Tuning a nanobody against a DUF1811 domain-containing protein

The target, a DUF1811 domain-containing protein from Bacillales: MRYSDMNEIELVKETERLRREAKRKVNEGKFHEVNVLEQKYYFAKSYLMNPEDIEPGTVYHVHGEAGIFKVNFVRGVMAWGYVNNQHPEVAFPIGRLYRPDWSDKGDCNE

The starting nanobody: DVQLVESGGGLVQPGGSLRLSCAASGRIFRSNAMGWFRQAPGKEREFVVAINWEGNTKDAVSLEGRFTISRDNAKNTVYLQINSLRPEDTAVYYCASASELLWDDFPDPSVALYWGQGTLVTVSS

Co-folded model of the target and the binder:
Amino acid sequence: MRYSDMNEIELVKETERLRREAKRKVNEGKFHEVNVLEQKYYFAKSYLMNPEDIEPGTVYHVHGEAGIFKVNFVRGVMAWGYVNNQHPEVAFPIGRLYRPDWSDKGDCNE
Amino acid sequence: DVQLVESGGGLVQPGGSLRLSCAASGRIFRSNAMGWFRQAPGKEREFVVAINWEGNTKDAVSLEGRFTISRDNAKNTVYLQINSLRPEDTAVYYCASASELLWDDFPDPSVALYWGQGTLVTVSS
Repeated sequence: MRYSDMNEIELVKETERLRREAKRKVNEGKFHEVNVLEQKYYFAKSYLMNPEDIEPGTVYHVHGEAGIFKVNFVRGVMAWGYVNNQHPEVAFPIGRLYRPDWSDKGDCNE
Repeated sequence: DVQLVESGGGLVQPGGSLRLSCAASGRIFRSNAMGWFRQAPGKEREFVVAINWEGNTKDAVSLEGRFTISRDNAKNTVYLQINSLRPEDTAVYYCASASELLWDDFPDPSVALYWGQGTLVTVSS
């Protein structure tokens, strides 16, 4: 079953399964397989999120990327934009995006 | 291959401070949790503090907040600031890396993927 076909309960169960499998692969010494499970986890997490909560024009941090990602647009569960304002445009699953501790919109209300 | 290299250990006086560093090389420092463990002579390795990719932290309650972890994802480096050093802090300090998926379990050393070789901290008058 594709993640896009799963409901919230099924997606949560899948994230729990991926964590259990990751723990098992660590115990078996199969560390390279853990990386695959991490990628699946972020895709499953993306389908648990509302894509409308990702704001175009806003900067985000990305799990596994050191740079700042500025979102240009969102299509499905993929956010497209630029890392450190540099070409080329790249895409990440929205489940990999997170905001810094404070907004970096440059908007000062006080 | 993946390597974690600790540095910054040494001899310090009680009440002093020390900053340890752990530099990661290779592909290990993707979206991973990182942490510090320590092992005093004759004792088992114990959890000190951990940080996930986003900067959330966990620490051992018994250390009373004297240990602060931070990370610089651009440099693939985590830091351990140790304040108000006590003789019982004497130990080899180890950097460890685990999958972000296992963040909830990370204080358990068995979920760590990679370990550094350790750096010795000695607290003596």

The site had two parts. The nanobody's third binding loop, CDR3, lay across a helical surface that included target R19, A22, K23, E38 and Y41, while CDR1 and CDR2 met loops around target H63 and Y98. All structures and binding outcomes here were computed, not measured. Residues are numbered sequentially along each chain, without an antibody numbering scheme. Every mutation was in the nanobody, and each design was compared with its parent, the best design up to that point.

The first design was R27L/W53P. R27 had no steady target contact, whereas W53 lay against target H63, G64, E65 and Y98 and hydrogen-bonded to the V62 backbone. Predicted binding was weaker, so the parent stayed. Proline reached only H63 and Y98, and the nanobody shifted. The small ring probably covered this loop less well than tryptophan.

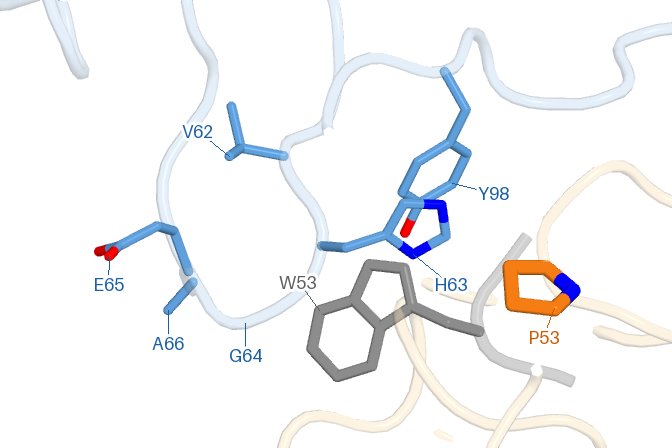
W53P beside target H63, G64 and Y98, with the old side chain gray, the new one orange and target residues blue. Each close-up shows one of several predicted models, with close polar atoms joined by dashes; the description keeps to bonds found in a majority of the models.

Next came L101I/L113Q. L101 had touched target R19, L37, E38 and Y41, and L113 target V26 and F31. This design was superior by the score and became the parent. Q113 kept the same neighbors, while I101 met target A22, E38, Y41 and Y42 and hydrogen-bonded through its backbone to R19. In the shifted pose, nanobody D105 also formed a salt bridge with target R19. Isoleucine branches closer to the backbone than leucine and may have fitted better, although the two mutations were not separated.

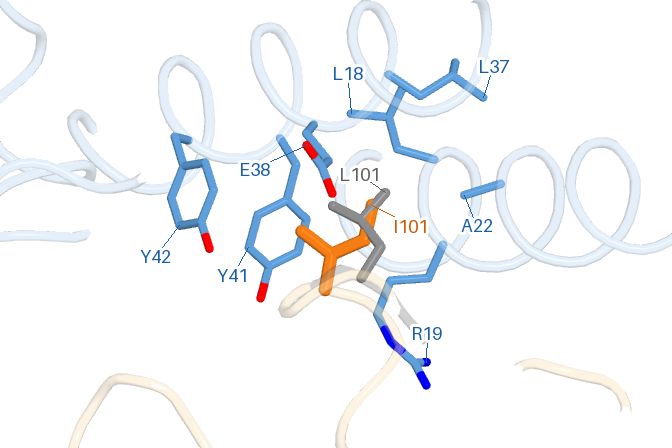
L101I among target R19, A22, E38, Y41 and Y42.

R30S/D105Y replaced an arginine that hydrogen-bonded to target H61 and touched A66, along with the aspartate paired with target R19. The result was a predicted gain, and both mutations were carried forward. The nanobody moved, with S30 hydrogen-bonding to target N35 and E38 and Y105 resting on target K23. These contacts, and restored ones at the target's H63 loop, may have outweighed the lost salt bridge.

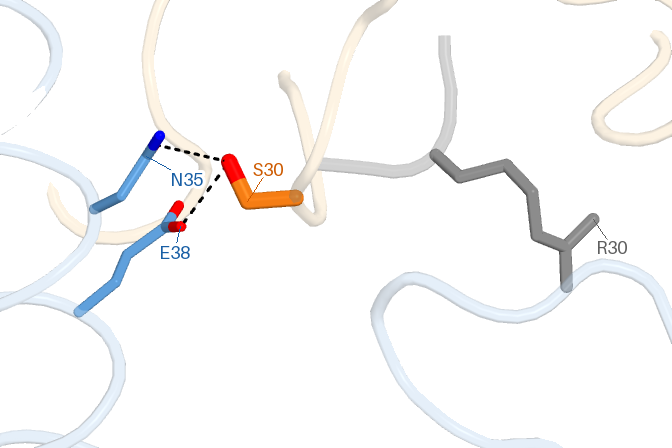
R30S near target N35 and E38, with the old nanobody overlaid on the new pose.

In R27T/I101L, the arginine had no lasting partner, while the isoleucine touched target R19, A22, E38, Y41 and Y42. Predicted binding was much weaker, and neither mutation was kept. Leucine exchanged Y42 for L37, and the pose changed, drawing nanobody W53 off target G64 and E65. Since T27 also made no steady contact, side-chain shape at 101 was the likelier cause.

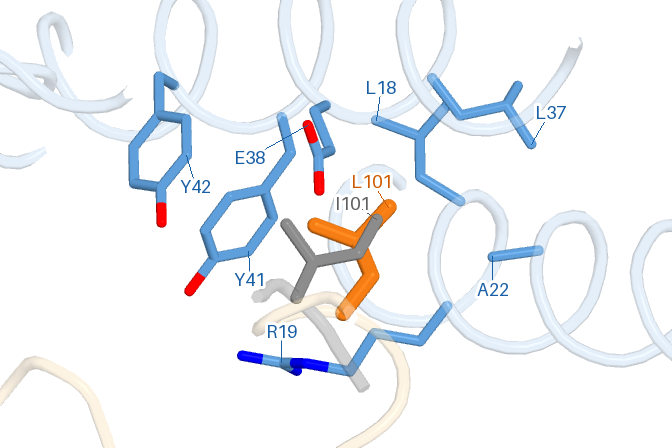
I101L beside target L37, Y41 and Y42.

W53D/S99V altered the tryptophan spanning target V62 to E65 and Y98, and a serine hydrogen-bonded to target E38. The pair was predicted to be harmful and was dropped. D53 hydrogen-bonded to target H63 and Y98 but covered less of the loop, and V99 touched target V34. Either the lost aromatic surface or valine's lack of a hydroxyl for E38 could have been responsible.

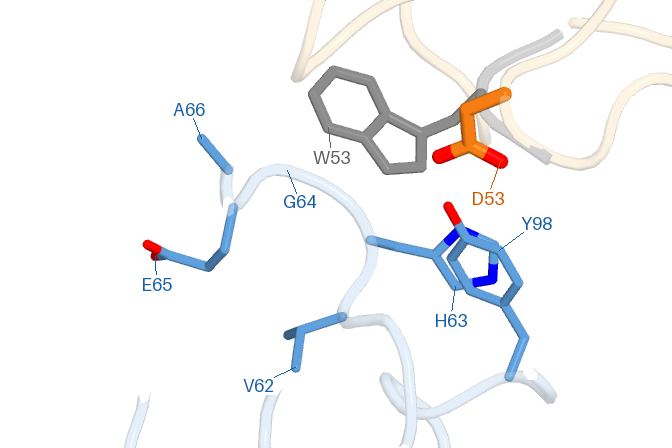
W53D beside target V62 to A66 and Y98.

S31N/I101L changed a serine hydrogen-bonded to target H63 and the isoleucine lying between target A22 and Y42. It was far inferior by the score, leaving the parent in place. N31 touched H63 and hydrogen-bonded to target Y98, while leucine again traded target Y42 for L37 as the pose shifted. Two large losses sharing I101L suggested a preference for isoleucine in this parent.

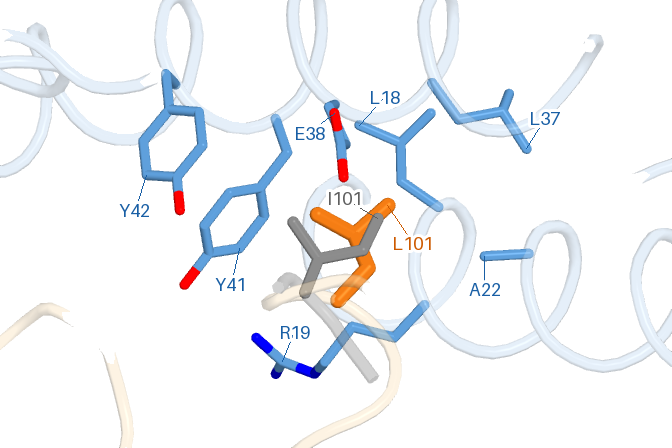
I101L among target A22, L37, E38 and Y42.

W53R/I101F changed both parts of the interface, where W53 covered the target's H63 loop and I101 sat against its helices. A large predicted loss followed, and the design was set aside. R53 hydrogen-bonded to target Y98 and the E65 backbone but left H63. F101 reached target V34 and L37 but left Y42. Neither replacement seemed to reproduce the earlier fit.

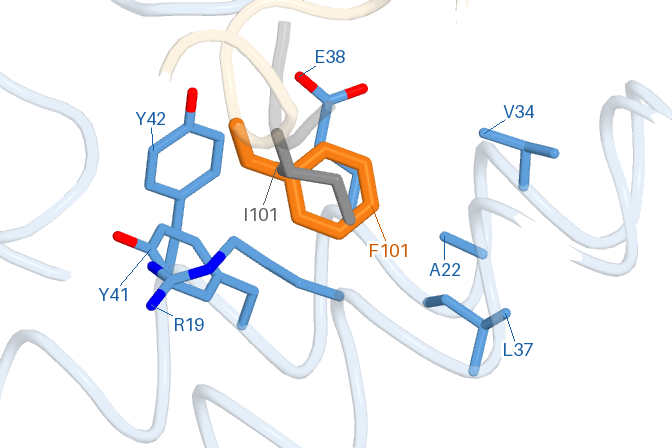
I101F among target V34, L37, Y41 and Y42.

Y105F/Y114N replaced tyrosines resting on target K23 and F31, respectively. Predicted binding fell sharply, so both tyrosines stayed. F105 retained K23 and added target R19, but N114 found no steady partner. Loss of the aromatic contact with F31 was a plausible cause, though contacts with target H63 and Y42 were also lost elsewhere.

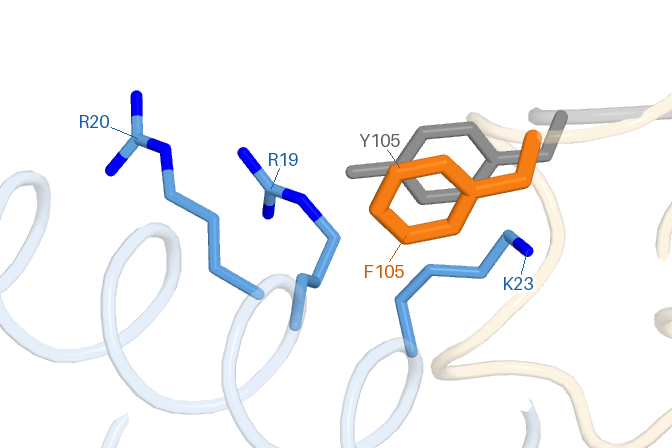
Y105F near target R19, R20 and K23.

In S31F/L102Y, the serine had hydrogen-bonded to target H63 and the leucine had touched target R19, A22 and K23. The design was far inferior by the score and was discarded. It could not be placed reliably on the target, so contacts offered no explanation, although the added rings may have been too bulky.

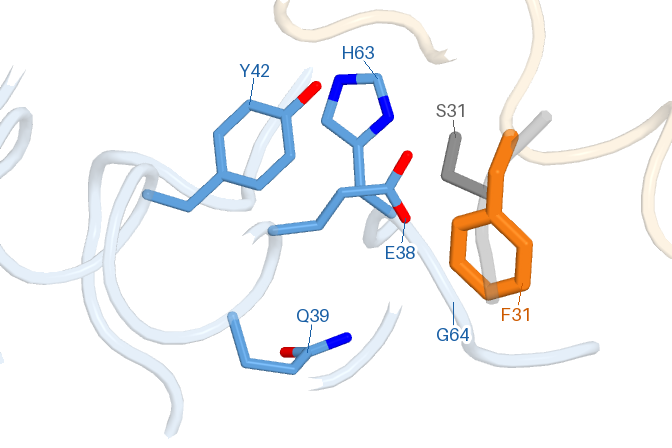
S31F near target E38, Y42 and H63.

E100P/A112V changed a glutamate lying against target H63 and an alanine that grazed target V26. Predicted binding was stronger, making this the new parent. Both positions kept their contacts, but the pose shifted. Nanobody S31 now touched target Y98 and made hydrogen bonds involving backbone atoms with H63 and G64, while nanobody W53 left G64 and E65. Proline restricts the backbone and may have steadied CDR3, but the contacts did not reveal which mutation mattered.

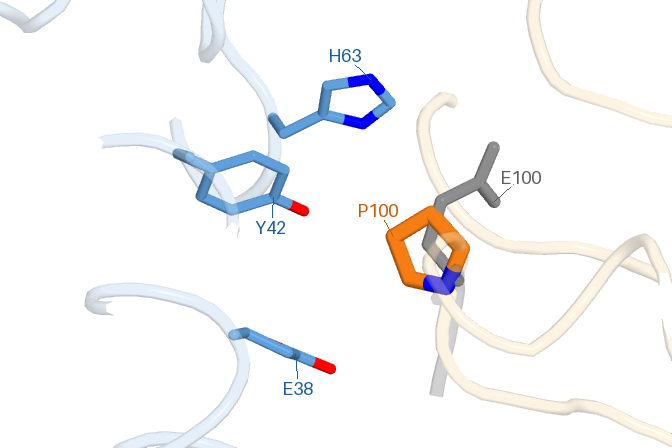
E100P beside target E38, Y42 and H63.

I101W/L102W replaced adjacent residues that together contacted target R19, A22, K23, E38, Y41 and Y42. It was predicted to be very harmful and was not retained. No dependable model of the complex emerged. Two tryptophans may have overfilled a surface that accommodated smaller, branched side chains.

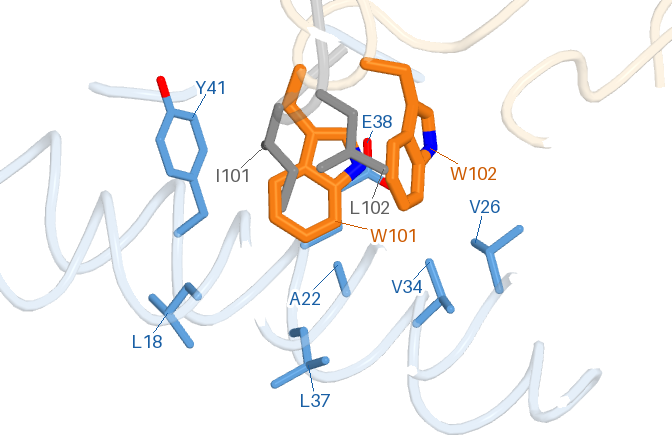
I101W/L102W among target A22, V26, L37 and Y41.

Before S99R/P100T, the serine hydrogen-bonded to target E38 and the proline touched target H63. The mutations brought a large predicted loss, and the parent stood. R99 formed a salt bridge with E38 and a hydrogen bond to target N35, while T100 contacted target E38, Y42 and H63. However, nanobody I101 lost target Y42, and nanobody L102 lost target R19. Attractive new pairings apparently did not repay the disturbance to their neighbors.

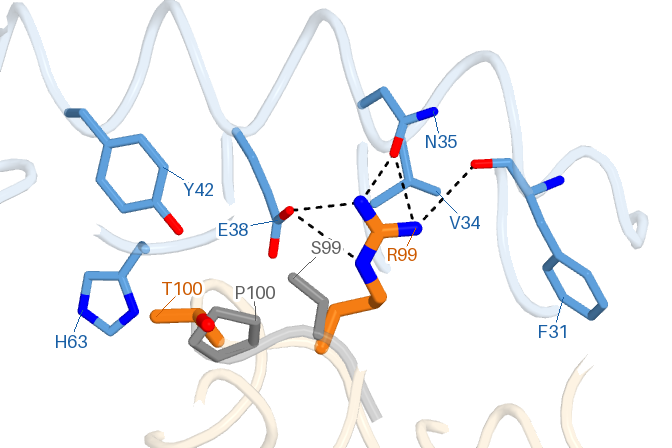
S99R/P100T near target N35, E38, Y42 and H63.

P100A/V112I exchanged the proline against target H63 and the valine just within reach of target V26. It was predicted to be harmless but offered no gain, so the parent remained. A100 only brushed target Y42 and H63, and I112 stayed marginal. Proline itself therefore seemed dispensable, at least alongside I112, which argued against rigidity alone explaining the earlier gain.

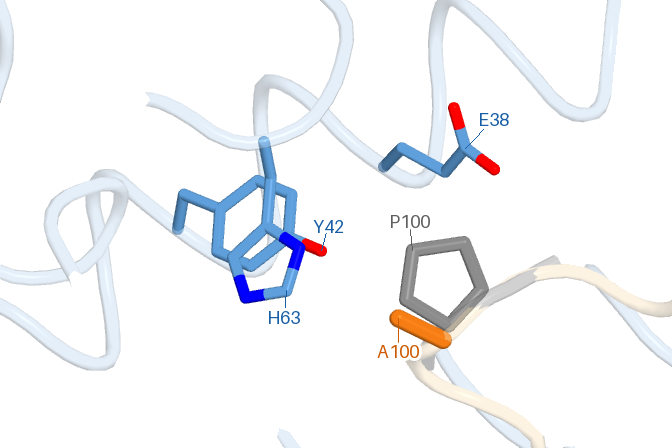
P100A beside target E38, Y42 and H63.

D104H/S110R replaced an aspartate in a salt bridge with target R19 and a serine skimming target K23, V26 and N27. Predicted binding was far weaker, and the pair was dropped. H104 touched R19 without the salt bridge, and R110 put a positive charge near K23. Both changes probably made the nanobody a poorer match for this basic patch.

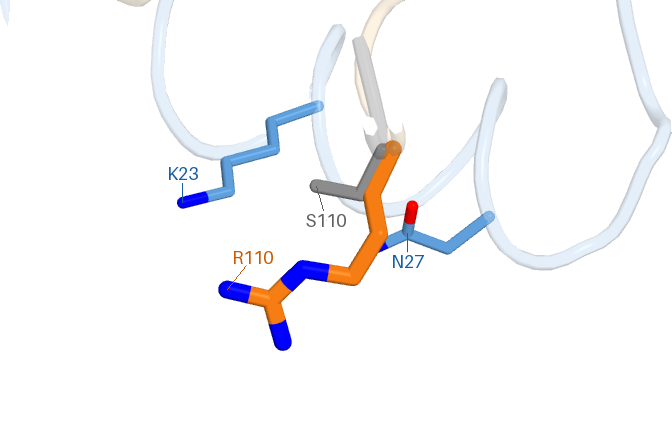
S110R near target K23 and N27.

In V111F/Y114P, the valine had rested on target K23 and the tyrosine on target F31. This design was much inferior by the score and went no further. F111 made only glancing contacts, and P114 made no steady ones. The loss of F31 again accompanied a large decline, although proline might also have distorted the loop.

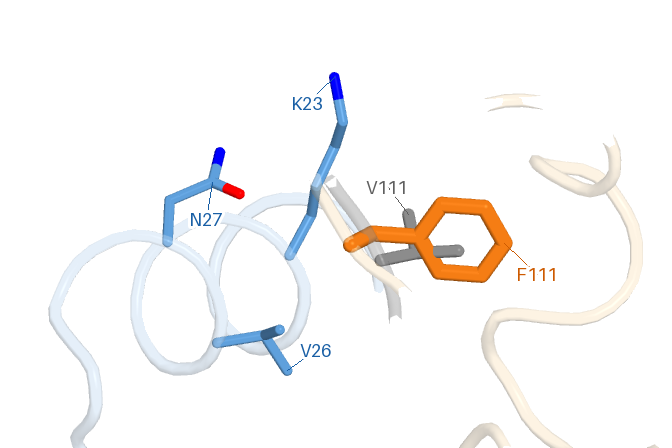
V111F near target K23, V26 and N27.

S31F/W53H changed two residues that both touched target H63 and Y98, with the serine also hydrogen-bonded to H63 and G64. The predicted loss was large, so neither mutation was adopted. In a shifted pose, F31 lay against target Y42 and H63 without those hydrogen bonds, and H53 had no stable contact. The hold on the target's loops had probably loosened at both positions.

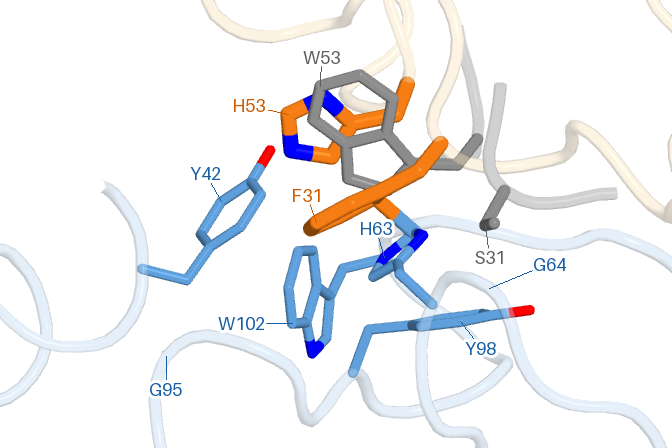
S31F/W53H near target Y42, H63, G64 and Y98.

S110L/Q113M replaced the serine at the edge of target K23, V26 and N27 and the glutamine against target V26 and F31. Predicted binding was essentially unchanged, and the parent was kept. L110 remained peripheral, while M113 held both contacts and added target V34. These positions appeared to tolerate uncharged replacements, and an extra contact brought no evident benefit.

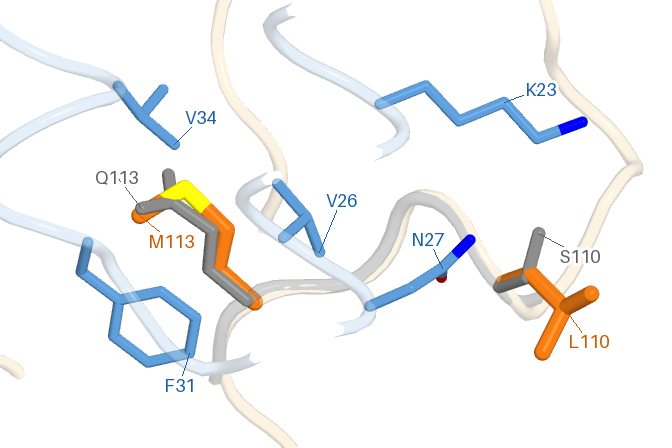
S110L/Q113M near target K23, V26, F31 and V34.

The best design overall carried R30S/E100P/L101I/D105Y/A112V/L113Q. Its predicted binding was far stronger than that of the starting nanobody, and its interface was modelled with confidence.

Its sequence: DVQLVESGGGLVQPGGSLRLSCAASGRIFSSNAMGWFRQAPGKEREFVVAINWEGNTKDAVSLEGRFTISRDNAKNTVYLQINSLRPEDTAVYYCASASPILWDYFPDPSVVQYWGQGTLVTVSS

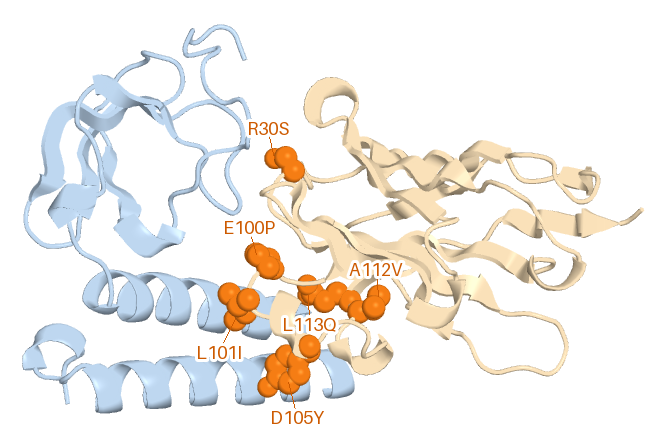
The whole final complex, with the target pale blue, the nanobody pale orange and side chains that differ from the start as orange spheres.

Because mutations came in pairs, preferences at single positions remain inferences. On the helical surface, the predictions favored medium-sized aliphatic side chains: nanobody I101 against target A22, E38, Y41 and Y42, and nanobody L102 against target R19, A22 and K23. Around these, they favored acidic D104 and D108 pairing with target R19 and K23, nanobody Y105 and V111 covering that lysine, and an aromatic Y114 on target F31. Small hydrogen-bonding serines suited position 99, facing target E38, and position 31, facing target H63 and G64, while tryptophan at 53 covered target H63 and Y98.

Nanobody positions 100, 110, 112 and 113 allowed some variation among uncharged residues. The predictions disfavored designs with bulky rings at 31, 101, 102 or 111, a return to leucine at 101, arginine at 99, replacement of W53 or Y114, or more positive charge facing target R19 and K23.